Mutating an antibody Fv against a Clostridium endoglucanase

The target is an endoglucanase from Clostridium, possibly a single domain of it: MCIDVICAAFLHISHLDDFDISFLKEYLNIETNQIVENIITIMGASCRIQYRNIISNYLSSDNQNIVDAAEEALETLDFMVQQKER

The starting Fv has a heavy chain (HC) and a light chain (LC), each numbered sequentially: VH: QVQLVQSGGGVVQPRRSLRLSCAASGFTFSSSTMHWVRQAPGKGLEWVAVIGYEGKRKYYADSVKGRFTVSRDNSKNTLYLQMNSLRAEDTSVYYCARAQRYFLSPFRPSYYFETWGQGTLVTVSS VL: QPVLTQPPSASGSPGQRVTISCSGSSSNSEGYYVNWYQQLPGTAPKLLIYSNSNRPSGVPDRFSGSKSGTSASLAISGLQSEDEAVYYCAASPDSRPYTFVFGGGTKLTVL

Predicted complex (target, then binder):
Amino acid sequence: MCIDVICAAFLHISHLDDFDISFLKEYLNIETNQIVENIITIMGASCRIQYRNIISNYLSSDNQNIVDAAEEALETLDFMVQQKER
Amino acid sequence: QVQLVQSGGGVVQPRRSLRLSCAASGFTFSSSTMHWVRQAPGKGLEWVAVIGYEGKRKYYADSVKGRFTVSRDNSKNTLYLQMNSLRAEDTSVYYCARAQRYFLSPFRPSYYFETWGQGTLVTVSS
Amino acid sequence: QPVLTQPPSASGSPGQRVTISCSGSSSNSEGYYVNWYQQLPGTAPKLLIYSNSNRPSGVPDRFSGSKSGTSASLAISGLQSEDEAVYYCAASPDSRPYTFVFGGGTKLTVL
């Protein structure tokens, strides 16, 4: 199954809590910039604080689209974690 | 206690520049998405710009794109709007606003403006 | 660029119910989440309704919001003299989800 198809499926799921997404880390170093953006977005929406450091590393990327996606994903992750801690 | 206090307005000639400031207190500024909204005299509200937490993600209304720059200094809890190449139609009260996020889905960010600054008048006259 | 259209004015007598419409173009019909702001003369806007129908704490329940398709409405029941203000709808377009568009505003006069 192509990783781009898997990412597209996750981007349409309204609730990620029941899915193991840890395997997506393996694709961050070997995929296109668009796939990296999608993985960062999925990690931000996961409500899983362990991905925060991975996302933060992309704030220093040379690709502005990846930087923008990383900043958005951090904002989403922090919001989602705060909502659950209520 | 949550407060946005604005400064830096005034009267300027066309094609000149002006920088607005918006000082924040009573909330964690470094984790807040910030916006600028303006209102020409006797007219409606017009959204101007947004800036993300780290100051990297920025978007502008088409009417100001290429002339205005939004920025922030998280160490000073201050939001800025640099307005270059000013035109008469830029005459407005400028508001800064904090975006409050609410949950709808993990991939659809949803915001409203609950905290607003007091407004700063900028008059561009020839 | 998406446009939100509001009537320029509305009026009602004390105690009556007034509705203010906000119509979007087809490009912002998927932005399900219309917010409403009240602006009293000489003041910054104040949030009345978010996410089409949600009322923040401190907003009286005589203010209500609804949305059907590309059209949203703000309803004010039990109209009071202090409701005389300009009312704006706002939405974030699906094509530019971190940006906003405001309607032109509706000036409400209380007779």

All structures and binding effects here are computed predictions, and experiments might show something different.

1. The first mutant, HC Tyr102Leu, ranks far worse than the starting design, our initial reference. This CDR-H3 tyrosine only grazes target Phe79, and with leucine the antibody has no reliable predicted placement on the target. So slight a contact does not explain the loss, though the ring may help shape the loop.

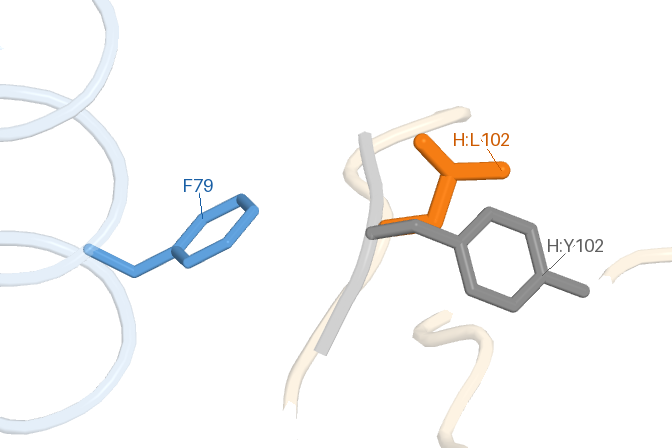
HC Tyr102Leu is shown beside target Phe79, with the old side chain in gray, the new one in orange and the target residue in blue. Here and below, any dashes link polar atoms that lie close in one sampled model; the discussion ignores those that don't recur across predictions.

2. HC Glu54Asn/Pro106Val is predicted to impair binding severely. In the reference, HC Glu54 in CDR-H2 lies against target Glu71 and shares a backbone hydrogen bond with it, while HC Pro106 in CDR-H3 rests on target Ala45 and Met80. The mutant's position is uncertain. Losing proline's rigidity could matter, but the two mutations cannot be separated.

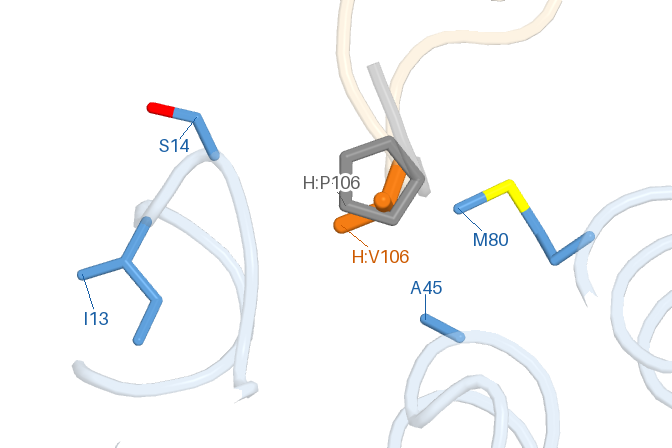
HC Pro106Val is shown with target Ile13, Ser14, Ala45 and Met80.

3. HC Tyr53Arg/Tyr102Trp/Pro106Ser ranks much worse. HC Tyr53 in CDR-H2 normally leans on target Glu75 and makes a backbone hydrogen bond to it. Arginine might seem a natural partner for that acid, yet no convincing complex emerges. The CDR-H3 mutations near target Phe79, Ala45 and Met80 could equally be responsible.

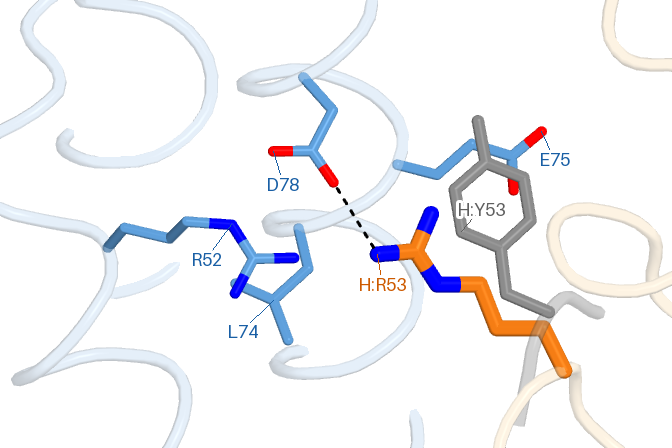
HC Tyr53Arg appears with target Arg52, Leu74, Glu75 and Asp78.

4. With HC Arg101Tyr/Phe107Tyr, predicted binding is greatly impaired. Both positions are in CDR-H3, where HC Arg101 hydrogen-bonds to target Thr76 and touches Phe79, and HC Phe107 covers target Leu11, Thr41 and Ala45. The mutant cannot be placed reliably. It removes a positive charge near an acidic helix and adds a hydroxyl at a mostly nonpolar patch, and either could be costly.

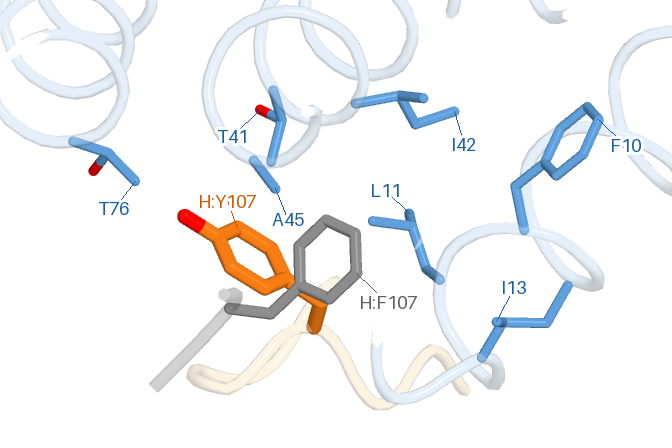
HC Phe107Tyr is drawn among target residues including Leu11, Thr41 and Ala45.

5. HC Gly52Gln/Tyr53Trp/Phe103Asn ranks far worse. The first two mutations add bulk to CDR-H2 beside target Glu71 and Glu75, and the third removes a CDR-H3 ring that sits on target Phe79 and Met80. Crowding and lost hydrophobic contact are both plausible, but there is no dependable structure to decide between them.

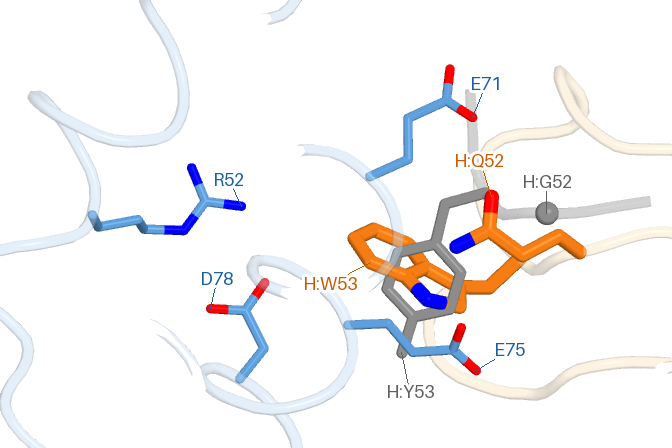
HC Gly52Gln/Tyr53Trp is shown with target Arg52, Glu71, Glu75 and Asp78.

6. HC Tyr53Phe/Gly55Leu is predicted to impair binding sharply, and its placement is unresolved. HC residue 53, against target Glu75, loses only a hydroxyl, whereas HC Gly55, which just brushes target Glu71, gains a whole branched side chain. The loop may need glycine's small size or backbone freedom, although neither mutation is tested alone.

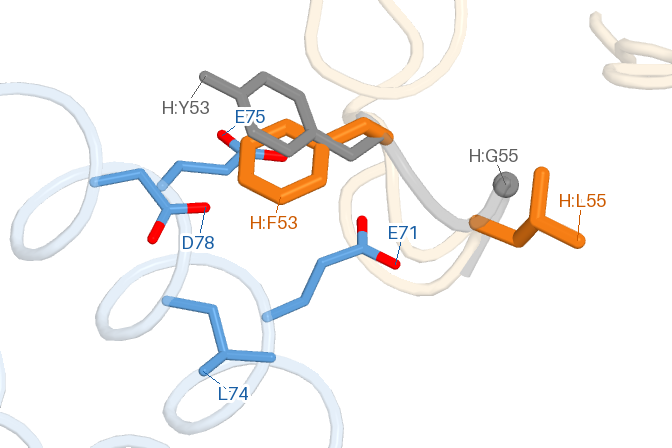
HC Tyr53Phe/Gly55Leu is overlaid on the reference pose, with target Glu71, Leu74, Glu75 and Asp78.

7. HC Tyr53Gly ranks better and becomes the reference. The ring's contact with target Glu75 disappears, but the backbone hydrogen bond survives. Elsewhere, HC Arg57 gains a salt bridge to target Glu71, HC Tyr59 a hydrogen bond to target Asp68, and HC Tyr111 one to target Glu72, while HC Pro106 loses touch with target Ala45. Removing the ring probably lets the loops settle more favorably against this acidic helix.

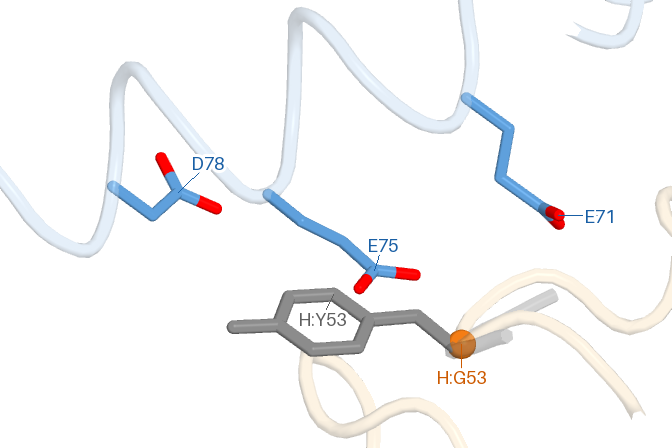
HC Tyr53Gly appears with target Glu71, Glu75 and Asp78.

8. HC Tyr111Lys, in CDR-H3, is predicted to impair binding, so the reference stands. The tyrosine both hydrogen-bonds to target Glu72 and lies against it, and lysine replaces these contacts with a salt bridge. HC Pro106 regains target Ala45, but HC Arg57 loses its packing against target Glu71. In this setting, the new charge pair apparently does not repay what is lost.

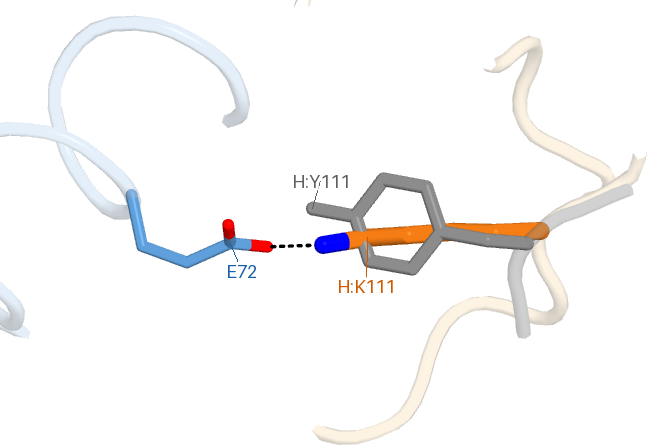
HC Tyr111Lys is shown beside target Glu72.

9. HC Phe107Asp leaves the ranking about unchanged and is not kept. Like the phenylalanine, aspartate touches target Leu11, and it adds a hydrogen bond between their backbones and another to target His12. HC Ser105 and HC Pro106 also pick up target His12 and Ala45, respectively. These gains may offset the cost of bringing a charge into the interface, and the ring itself seems dispensable.

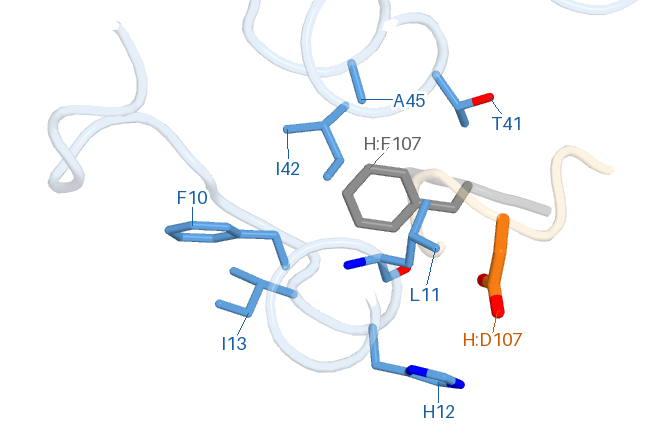
HC Phe107Asp is drawn among target residues including Leu11, His12, Thr41 and Ala45.

10. HC Gly53His/Arg101Tyr with LC Tyr98Asn ranks much worse, giving no trustworthy complex. In the reference, HC Arg101 forms a salt bridge to target Glu72 besides contacting Thr76 and Phe79, and LC Tyr98 in CDR-L3 rests on target Asp68. Tyrosine cannot supply that salt bridge, asparagine offers less surface, and histidine returns a ring to the space beside target Glu75. Any of these could contribute.

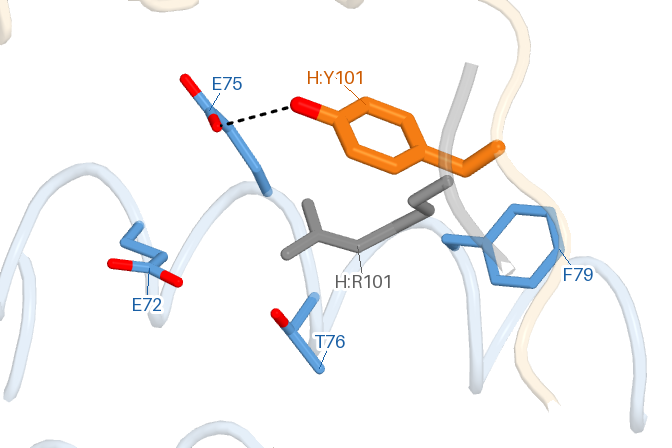
HC Arg101Tyr appears with target Glu72, Glu75, Thr76 and Phe79.

11. For HC Arg101Lys/Phe103Trp/Pro109Phe, predicted binding is about the same, and the reference stays. HC Lys101 keeps the hydrogen bond to target Thr76 and pairs with Glu75 instead of Glu72. HC Trp103 covers target Thr76 and Phe79, where phenylalanine covers Thr76 and Met80. HC Phe109 makes fuller contact with target Glu72 than proline does. Preserving the charge and the aromatic ring may be why CDR-H3 tolerates this set.

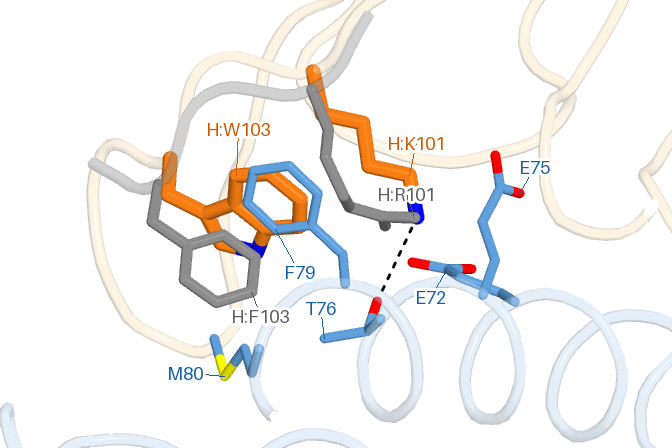
HC Arg101Lys/Phe103Trp is shown with target Glu72, Glu75, Thr76, Phe79 and Met80.

12. HC Gly52His is predicted to impair binding greatly. The glycine makes only glancing contact with target Glu71 and Glu75, yet this one mutation leaves no well-defined complex. A likely reading is that CDR-H2 has no room here for a large side chain, which also fits the earlier mutant containing HC Gly52Gln.

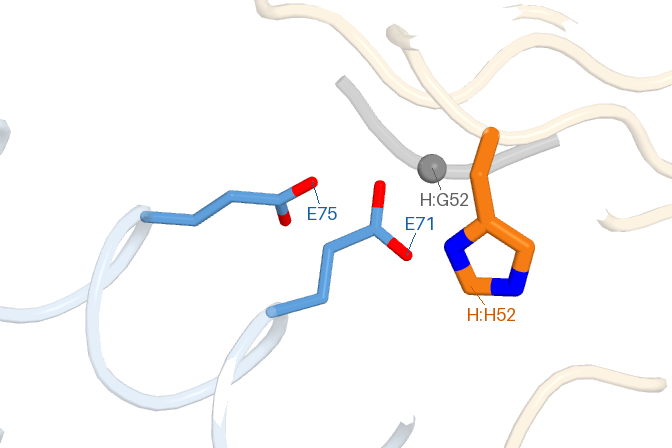
HC Gly52His is drawn with target Glu71 and Glu75.

13. HC Ser31Tyr/Thr33Asn/Tyr111Asn ranks far worse. In CDR-H1, HC Ser31 skims target Glu75 and Asp78, and HC Thr33 hydrogen-bonds to target Glu75. HC Tyr111 does the same with target Glu72. Disturbing both bonds while adding bulk at the edge may be too much, but the mutant's own contacts are too uncertain to read.

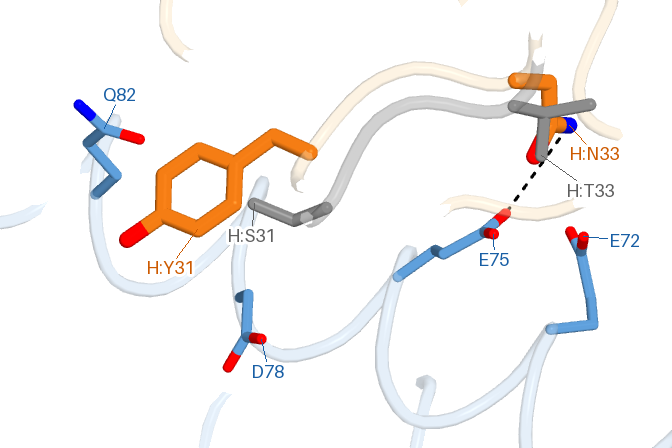
HC Ser31Tyr/Thr33Asn appears with target Glu72, Glu75, Asp78 and Gln82.

14. HC Glu54Tyr/Phe107Leu is predicted to improve binding and is carried forward as the reference. HC Tyr54 retains the glutamate's contacts with target Leu59 and Glu71, extends over Leu74 and Glu75, and hydrogen-bonds to Arg52 and Asp78. HC Leu107 keeps target Leu11 and adds His12. Meanwhile HC Thr28 and HC Ser31 reach target Gln82, and HC Pro106 returns to target Ala45. Trading a negative charge beside an acidic helix for a broad, hydrogen-bonding ring makes chemical sense, though the leucine may share the credit.

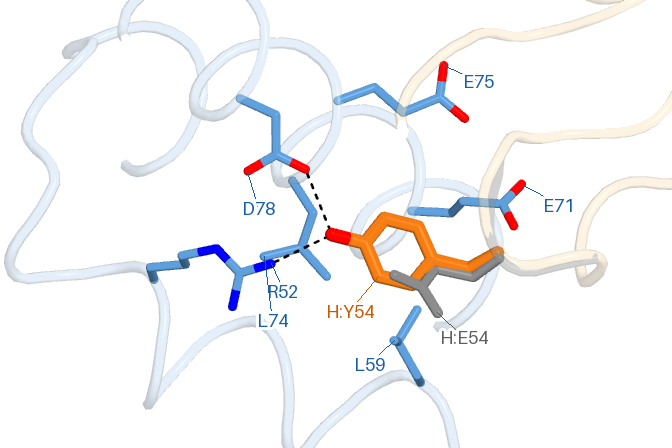
HC Glu54Tyr is shown with target Arg52, Leu59, Glu71, Leu74, Glu75 and Asp78.

15. HC Gly53Ser/Tyr111Lys with LC Pro97Gly ranks better and takes over as the reference. HC Ser53 keeps the backbone hydrogen bond to target Glu75 and adds close contact and a side-chain hydrogen bond. HC Lys111 again trades tyrosine's contacts with target Glu72 for a salt bridge. LC residue 97, in CDR-L3, has no consistent target contact before or after. HC Arg101 gains packing against target Thr76 and Phe79, and HC Phe103 against target Ser14, while the contacts with target Gln82 and a backbone bond from HC Thr33 to target Glu75 are lost. Since the lysine alone ranks worse in an earlier reference, its effect may depend on context, or its companions may outweigh it.

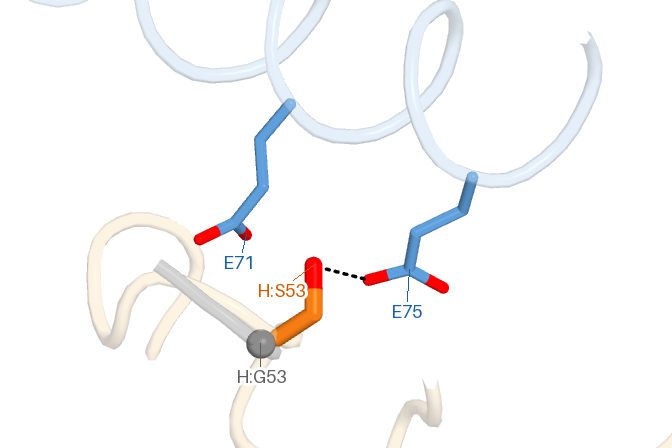
HC Gly53Ser is drawn with target Glu71 and Glu75.

This last mutant is the best overall, ranking far better than the start, with a confidently predicted interface. It carries HC Tyr53Ser/Glu54Tyr/Phe107Leu/Tyr111Lys and LC Pro97Gly.

Its sequence is: VH: QVQLVQSGGGVVQPRRSLRLSCAASGFTFSSSTMHWVRQAPGKGLEWVAVIGSYGKRKYYADSVKGRFTVSRDNSKNTLYLQMNSLRAEDTSVYYCARAQRYFLSPLRPSKYFETWGQGTLVTVSS VL: QPVLTQPPSASGSPGQRVTISCSGSSSNSEGYYVNWYQQLPGTAPKLLIYSNSNRPSGVPDRFSGSKSGTSASLAISGLQSEDEAVYYCAASPDSRGYTFVFGGGTKLTVL

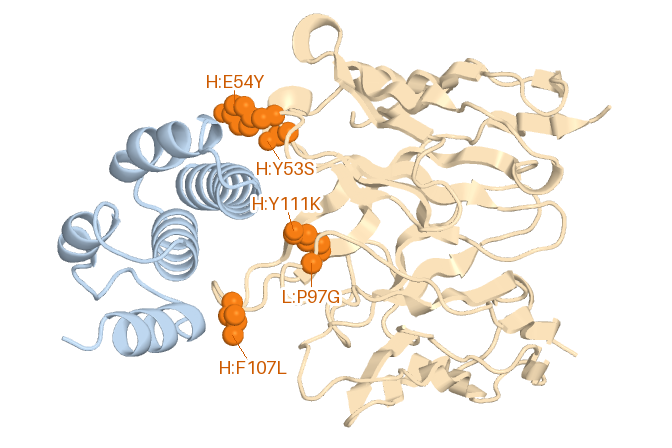
The whole final complex is shown with the target in pale blue, the binder in pale orange and the side chains that differ from the start as orange spheres.

The predictions favor a binder that meets the target's acidic helix, at Asp68, Glu71, Glu72 and Glu75, with positive charges and hydrogen-bond donors. HC Arg57, Arg101 and Lys111 supply the charges, HC Thr33, Ser53 and Tyr59 supply hydroxyls, and LC Tyr98 lies alongside. Extra charge is no automatic gain, as HC Tyr111Lys alone shows. In CDR-H2, the favored pattern is glycine at HC 52 and 55, a small residue at HC 53, and a tyrosine at HC 54 that reaches target Arg52, Leu59 and Leu74.

In CDR-H3, the better-ranked designs keep an aromatic ring at HC 103 against target Thr76 and Met80, and proline at HC 106 near target Ala45. HC 107, beside target Leu11 and His12, is more permissive, accepting phenylalanine, leucine or aspartate. The clearest things to avoid are bulk at HC 52 and leucine in place of HC Tyr102, even though the original residues hardly meet the target. Removing the charge at HC 101 or replacing HC Gly55 or Pro106 also looks unfavorable, but that evidence comes only from combined mutations.